A nanobody against a bacterial cupin domain

The surface our nanobody covers is a patch of strands and loops, mixing aromatic and charged side chains, on a bacterial cupin type-1 domain-containing protein. Every structure and outcome here is computed rather than measured.

The target: MNQPLKISLNSQNSFKLKDLTMKLSESEAFFDGNTEVHFHFSDLYMVISGKATVIIGNKFTGGVEIEDGEIRNCKIENPVKYEIKKGDLLLIPAGFAHKVKTGRFKFMQFVIKIPYGEVI

The starting nanobody: QVQLVESGGGLVQAGGSLRLSCGASGTTVSFNFMGWYRQASGKQRELVASIFRRISENYADSVKGRFTISRDNAKNTVYLQMNSLKPEDTAVYYCKALDLRLGRSSTYWGQGTQVTVSS

Predicted complex (target, then binder):
Amino acid sequence: MNQPLKISLNSQNSFKLKDLTMKLSESEAFFDGNTEVHFHFSDLYMVISGKATVIIGNKFTGGVEIEDGEIRNCKIENPVKYEIKKGDLLLIPAGFAHKVKTGRFKFMQFVIKIPYGEVI
Amino acid sequence: QVQLVESGGGLVQAGGSLRLSCGASGTTVSFNFMGWYRQASGKQRELVASIFRRISENYADSVKGRFTISRDNAKNTVYLQMNSLKPEDTAVYYCKALDLRLGRSSTYWGQGTQVTVSS
């Protein structure tokens, strides 16, 4: 495609550019997300508003594979906490277990799912 | 055409050990992900152990401390050392590999090998 494209984001849409999937993610205050692992892509978080703690580890135990390359509800081994706020970017490589927690404020971020190989 | 072939299954007494091997043919490319899954009769297939790249190893709760996954990149082979086997470990064990290069992914499965642990 060789034409301009404008997308107005809201929580109800995502869009795909080639092999990239992009979406707006909103989390309520006091959200405690499920632990996730993605083997087919990396997550790139771009914070739009609010703050969150992202808990990340490169090893995990247990969990359930809900579809090919997607693990949920595993235990993160040796977790590291990343505090992120407006203006921050956080890259979570494929294969890393992670979860998002929010405090007293709503949290909004743009999420780009990058196919493995594009980052490494 | 890529083929994954498991070996090393069989019948073993509880408390015993087995070592599973999974070799890949039809490619010289090292896979980003190699893993072992199992499916007991009447149950869903579950992840047992996985290696992502060369340094990340992950295990199911039920096997951690008893099973060890390893790989030989030169042979494109993944292994599962299974120690202190229990009757609950009885299942068909499958090898899986993911080729994740260049923004595309291909998933490959082996045919499975039966592991039976008698009490």
């Amino acid at each position: 495609m060789n034409q301009p494209l404008k997308i107005s984001l809201n929580s109800q849409n995502s869009f795909k550019l080639k092999d990239l999937t992009m979406k707006l993610s909103e989390s309520e205050a006091f959200f405690d997300g499920n632990t996730e692992v993605h083997f087919h892509f990396s997550d790139l978080y771009m914070v739009i508003s609010g703050k969150a703690t992202v808990i990340i580890g490169n090893k995990f135990t247990g969990g359930v594979e809900i579809e090919d390359g997607e693990i949920r509800n595993c235990k993160i081994e040796n977790p590291v906490k990343y505090e992120i706020k407006k203006g921050d970017l956080l890259l979570i490589p494929a294969g890393f277990a992670h979860k998002v927690k929010t405090g007293r404020f709503k949290f909004m971020q743009f999420v780009i799912k990058i196919p493995y190989g594009e980052v490494i | 055409q890529v083929q994954l072939v498991e070996s090393g299954g069989g019948l073993v007494q509880a408390g015993g050990s087995l070592r599973l091997s999974c070799g890949a043919s039809g490619t010289t490319v090292s896979f980003n992900f190699m893993g072992w899954y199992r499916q007991a009769s009447g149950k869903q297939r579950e992840l047992v152990a996985s290696i992502f790249r060369r340094i990340s190893e992950n295990y199911a709760d039920s096997v951690k401390g008893r099973f060890t996954i390893s790989r030989d990149n030169a042979k494109n082979t993944v292994y599962l050392q299974m120690n202190s086997l229990k009757p609950e470990d009885t299942a068909v064990y499958y090898c899986k590999a993911l080729d994740l290069r260049l923004g595309r992914s291909s998933t490959y499965w082996g045919q499975g090998t039966q592991v039976t642990v008698s009490s």

Numbering is sequential along each chain, not by an antibody scheme. At the start, the binder's Phe33 and Phe52 rest on target Phe39, CDR2 runs alongside target residues 58 to 62, and CDR3 reaches target His40, Asp68 and Tyr116. Mutations are always in the binder.

1. We begin with Asn58Gly/Leu102Ile. In CDR2, Asn58 packs on target Phe60 and hydrogen-bonds to its backbone; in CDR3, Leu102 grazes target Tyr116 and Glu118. Given these mutations, the mutant is expected to surpass the starting design in binding, and we keep both. Neither new residue touches much, but binder Ile55 gains a backbone hydrogen bond to target Asn58 and packs on target Phe96. Glycine may let CDR2 settle differently, though we cannot apportion the credit.

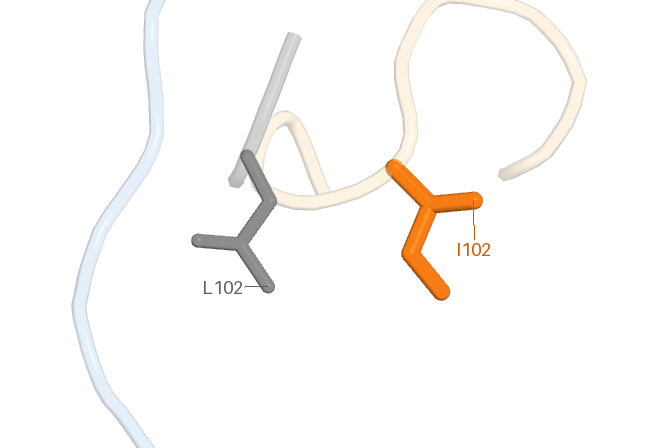
Leu102Ile, old binder overlaid on the new pose, with the old side chain gray, the new orange, and no target residue (blue in these close-ups) near enough to draw. Here and below, any dashes link polar atoms that lie close in one sampled model; a bond that most other predictions lack is treated as absent in the text.

2. Arg53Ser shortens a CDR2 residue lying against target Tyr116. On this prediction, binding would be about the same, so we leave it behind. Serine hydrogen-bonds to that tyrosine, perhaps making up for the lost packing.

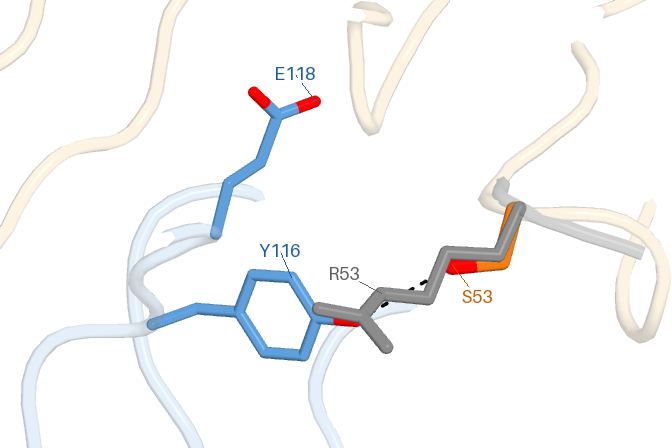
Arg53Ser with target Tyr116 and Glu118.

3. Arg104Asp reverses a CDR3 charge that has no steady target contact. Predicted affinity roughly matches the best design so far, which stays. Aspartate finds no partner either, which probably explains the indifference.

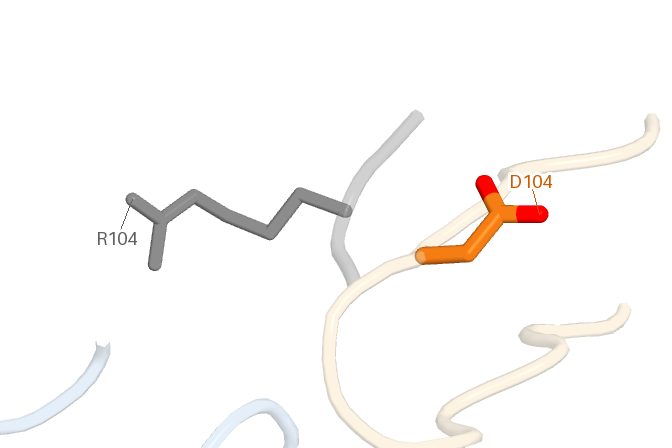
Arg104Asp, old binder overlaid on the new pose, with no target residue near enough to draw.

4. Now take Phe33Tyr/Gly58Ser. Phe33, in CDR1, sits on target Phe39, while Gly58 just brushes target Phe60. With both in place, the modelled binder appears to underperform the best design so far. Tyrosine still meets Phe39, and serine packs on Phe60. The added hydroxyl or the loss of glycine's flexibility could be responsible; the contacts don't say.

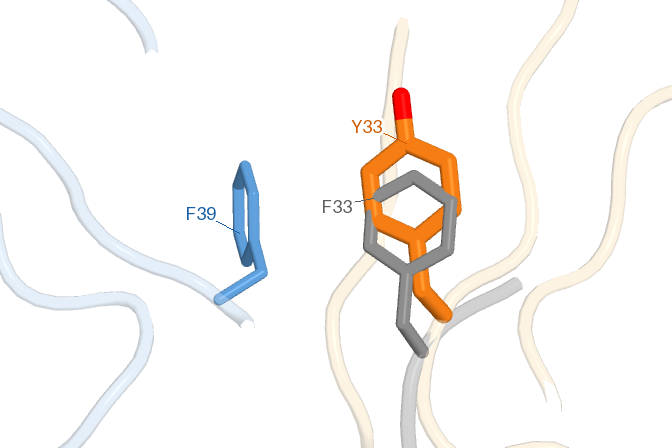
Phe33Tyr with target Phe39.

5. Ser50Arg changes a CDR2 residue in light contact with target Phe39 and Phe60. The prediction marks it as strongly affinity-reducing. No reliable pose emerges, but a long, charged side chain plausibly cannot fit beside these two rings.

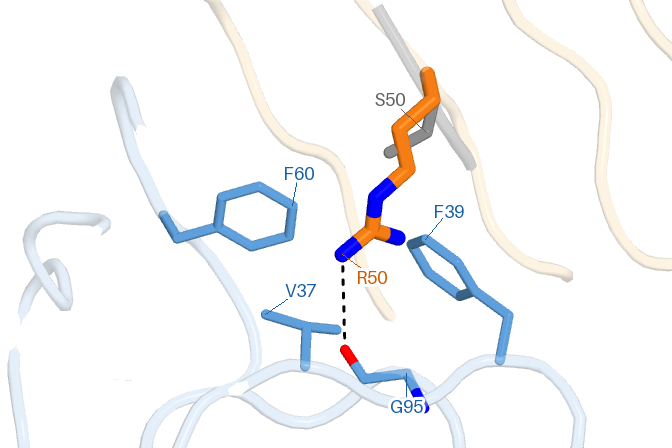
Ser50Arg with target Val37, Phe39, Phe60 and Gly95.

6. Phe33Leu removes the ring that rests on target Phe39. When it is introduced, the complex is predicted to be about as tight, and we keep phenylalanine. Leucine also packs on Phe39, so a nonpolar side chain seems sufficient. Binder Asn32, Phe52 and Arg53 let go of target Tyr116, perhaps offset by new packing on target Phe39, Phe60 and Phe96.

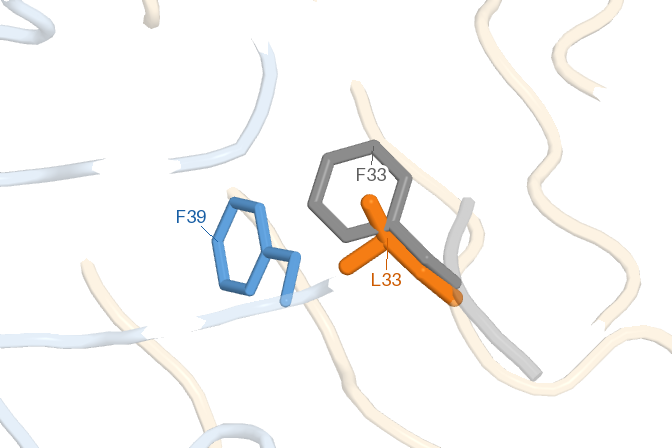
Phe33Leu with target Phe39.

7. Phe33Thr/Arg53Leu alters the residues covering target Phe39 and Tyr116, respectively. The mutant is expected to fall far short of the best design so far. Threonine still reaches Phe39, leucine only skims target Gly117 and Glu118, and binder Phe52 loses both Phe39 and Tyr116. Threonine may be too small to support this aromatic cluster, but either mutation could contribute.

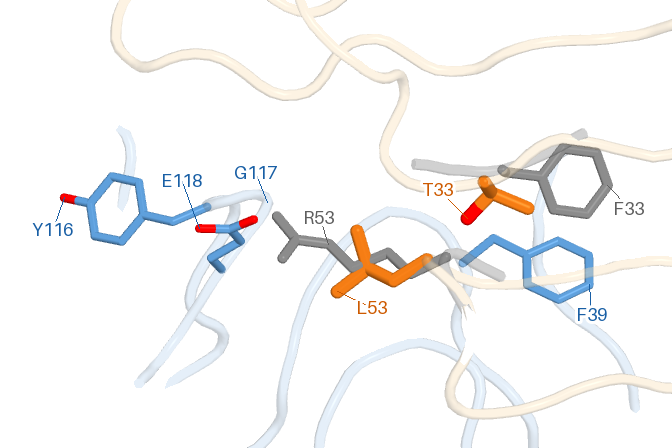
Phe33Thr/Arg53Leu with target Phe39, Tyr116, Gly117 and Glu118.

8. Next comes Ser50Lys/Ser56Arg, both in CDR2. Ser50 grazes target Phe39 and Phe60; Ser56 packs on target Asn58 and hydrogen-bonds to the backbone of target Gly95. On this prediction, the pair would make binding much weaker. Again there is no trustworthy pose to inspect. Crowding at position 50 would echo Ser50Arg, though Arg56 may also be too large.

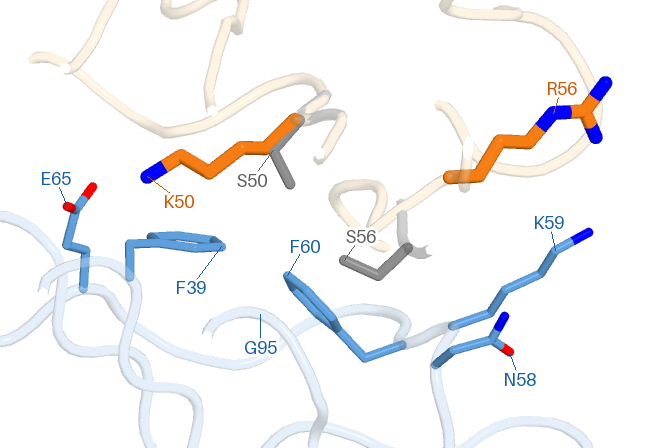
Ser50Lys/Ser56Arg overlaid on the earlier design's pose, with target Phe39, Asn58, Lys59, Phe60, Glu65 and Gly95.

9. Gly58Asn/Arg101Ser restores the original asparagine beside target Phe60 and shortens a CDR3 arginine that brushes target Tyr116 and Gly117. Predicted affinity decreases relative to the best design so far. Asparagine regains its Phe60 contacts, binder Ile55 loses its hold on target Asn58 and Phe96, and Ser101 touches nothing steadily. This reversal of the first mutant's rearrangement suggests that glycine suits position 58, without isolating it.

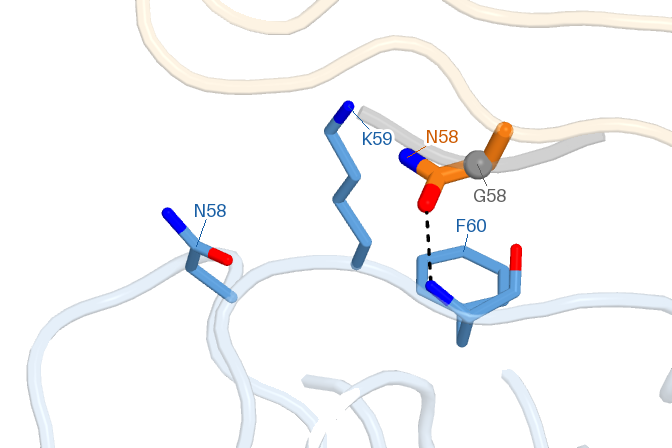
Gly58Asn with target Asn58, Lys59 and Phe60.

10. Ser56Ala removes the hydroxyl from the serine that contacts target Asn58 and Gly95. With alanine in place, the modelled binder appears to outbind the best design so far, and we carry it forward. Alanine packs on target Asn58 and Phe96, while binder Leu47 gains target Phe60, and binder Ser50 and Leu98 gain target Phe39. Several contacts with target Tyr116 disappear. A methyl group apparently suits this partly aromatic spot better than a hydrogen bond does.

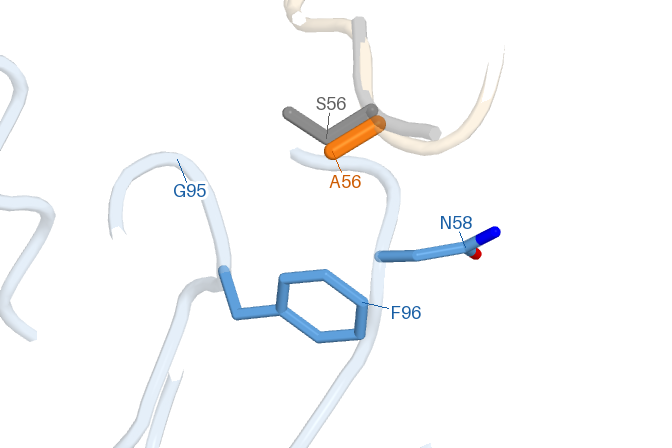
Ser56Ala with target Asn58, Gly95 and Phe96.

11. Glu57Ala trims a CDR2 residue that packs on target Lys59 and pairs, backbone to backbone, with target Asn58 and Phe60. The prediction calls it roughly affinity-neutral, and glutamate stays. The Lys59 contact goes but the hydrogen bonds survive, suggesting that the main chain does the work.

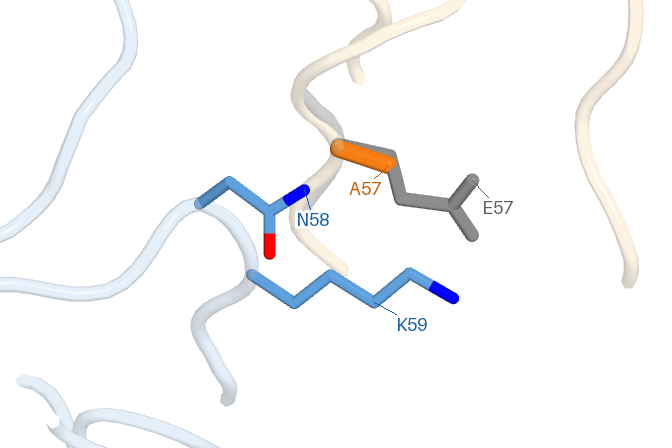
Glu57Ala with target Asn58 and Lys59.

12. Consider Ile55Gly/Arg101Gly. Ile55 packs on target Phe96 and hydrogen-bonds through its backbone to target Asn58; Arg101 now has no steady partner. When both are introduced, the predicted complex is tighter, and this becomes the best design so far. The glycines hardly touch the target, but salt bridges form from binder Arg54 to target Glu118 and from binder Glu57 to target Lys59. Freer loops may let these charges meet, though neither mutation is tested alone.

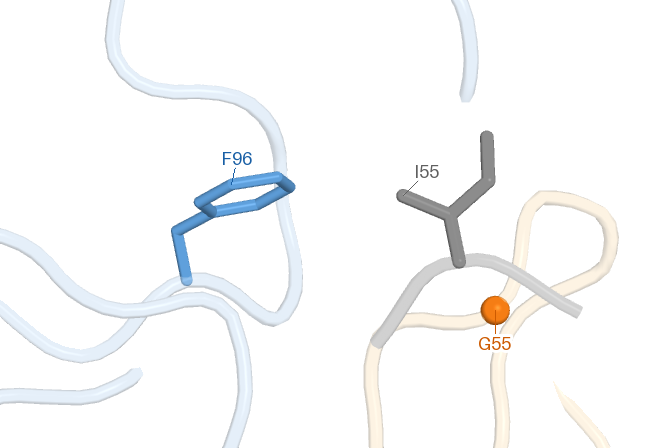
Ile55Gly with target Phe96.

13. Phe52Ile/Gly58Gln changes the CDR2 ring lying on target Phe39, Ala94 and Gly95, and the glycine near target Phe60. The mutant is expected to fall well below the best design so far in binding. Its pose is too uncertain to read. Losing a broad, flat contact could be costly, and so could adding a side chain at position 58.

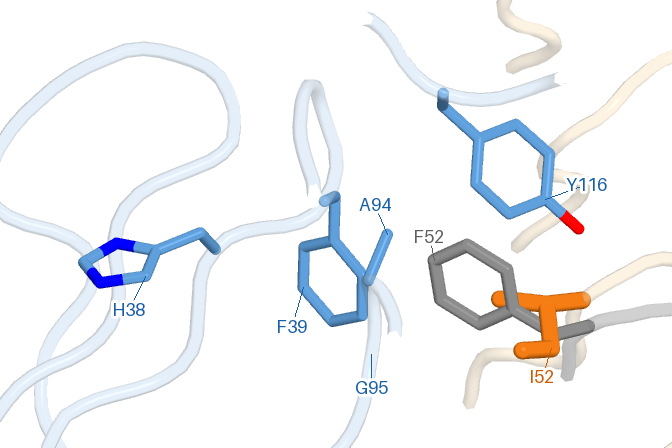
Phe52Ile with target His38, Phe39, Ala94, Gly95 and Tyr116.

14. In Ser50Lys/Lys96Asp, the serine starts out against target Phe39, and the CDR3 lysine forms a salt bridge with target Asp68. On this prediction, binding would be far weaker. Lys50 packs on Phe39, but binder framework residue Leu47 loses target Phe39 and Phe60, and Asp96 has no steady contact. Crowding and an acid near an acidic patch are both plausible causes.

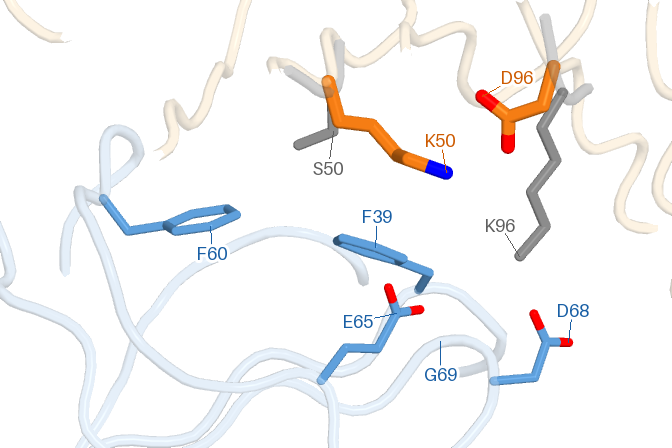
Ser50Lys/Lys96Asp with target Phe39, Phe60, Glu65, Asp68 and Gly69.

15. Now for Tyr59Glu/Leu100Ser. In CDR2, Tyr59 packs on target Lys59 and makes backbone hydrogen bonds with target Phe60 and Gly62; in CDR3, Leu100 lies on target His40 and Gly117. Predicted affinity is about level with the best design so far, so neither is kept. Glutamate preserves the backbone pairing and serine hydrogen-bonds to His40, which may compensate for lost packing.

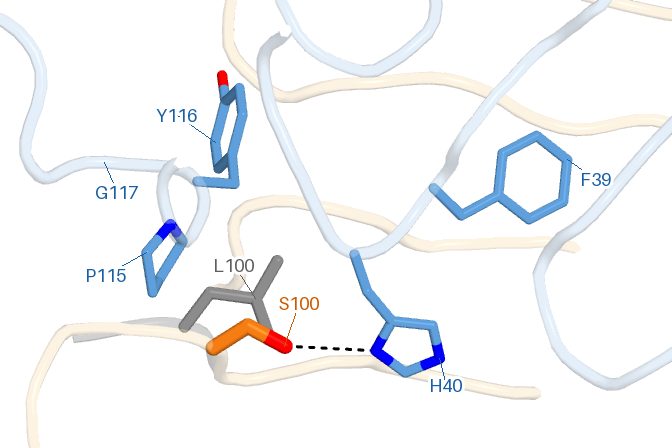
Leu100Ser with target Phe39, His40, Pro115, Tyr116 and Gly117.

16. Ser50Trp/Ser105Leu enlarges one serine resting on target Phe39 and another, in CDR3, grazing target His40. With these in place, the modelled binder appears to underperform the best design so far by a wide margin. Tryptophan packs on target Phe39 and Phe60, and leucine on His40, but binder Leu47 loses Phe60 and binder Leu98 loses His40. The newcomers seem to displace their neighbors, suggesting that size matters at position 50 even without charge.

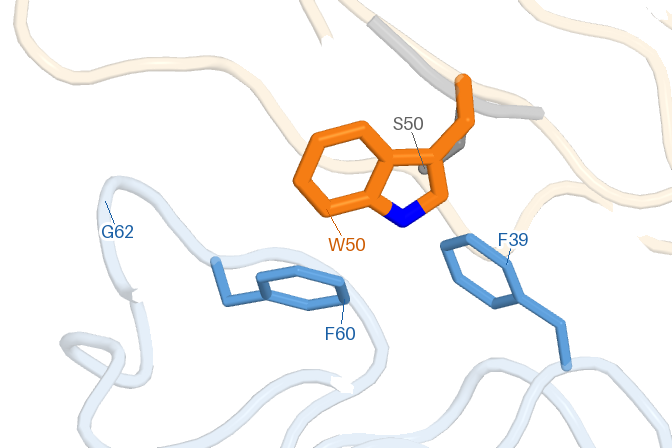
Ser50Trp with target Phe39, Phe60 and Gly62.

The best design overall is mutant 12, carrying Ile55Gly/Ser56Ala/Asn58Gly/Arg101Gly/Leu102Ile. It has a confidently modelled interface and is predicted to bind far better than the start.

Its sequence: QVQLVESGGGLVQAGGSLRLSCGASGTTVSFNFMGWYRQASGKQRELVASIFRRGAEGYADSVKGRFTISRDNAKNTVYLQMNSLKPEDTAVYYCKALDLGIGRSSTYWGQGTQVTVSS

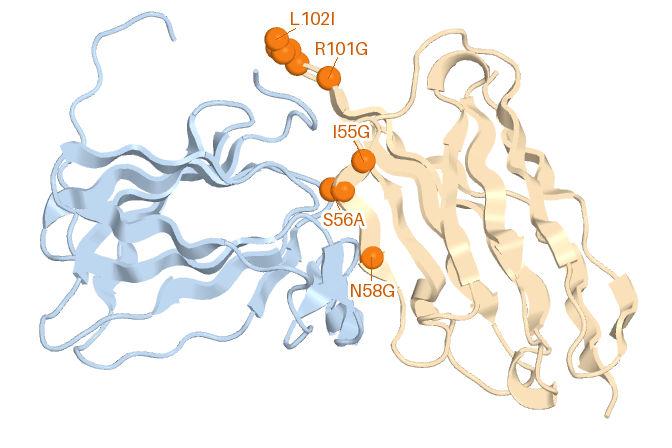
The final complex, target pale blue and binder pale orange, with side chains that differ from the start as orange spheres.

So what does this target want? The predictions favor nonpolar cover for its Phe39, Phe60 and His40, supplied by binder Leu47, Phe52, Leu98 and phenylalanine or leucine at 33. They favor a compact CDR2, with serine at 50, alanine at 56 and probably glycine at 55 and 58. Binder positions 57 and 59 pair with the target through their backbones and tolerate the side-chain changes tried.

The favored design also matches charges: binder Arg53 and Arg54 meet target Glu118, binder Lys96 meets target Asp68, and binder Lys64 meets target Glu77, although no single bridge is shown to be essential. Above all, the predictions argue against bulk at position 50. With less certainty, since these mutations come in pairs, they discourage a side chain at 58, threonine at 33, losing the ring at 52 and an acid at 96.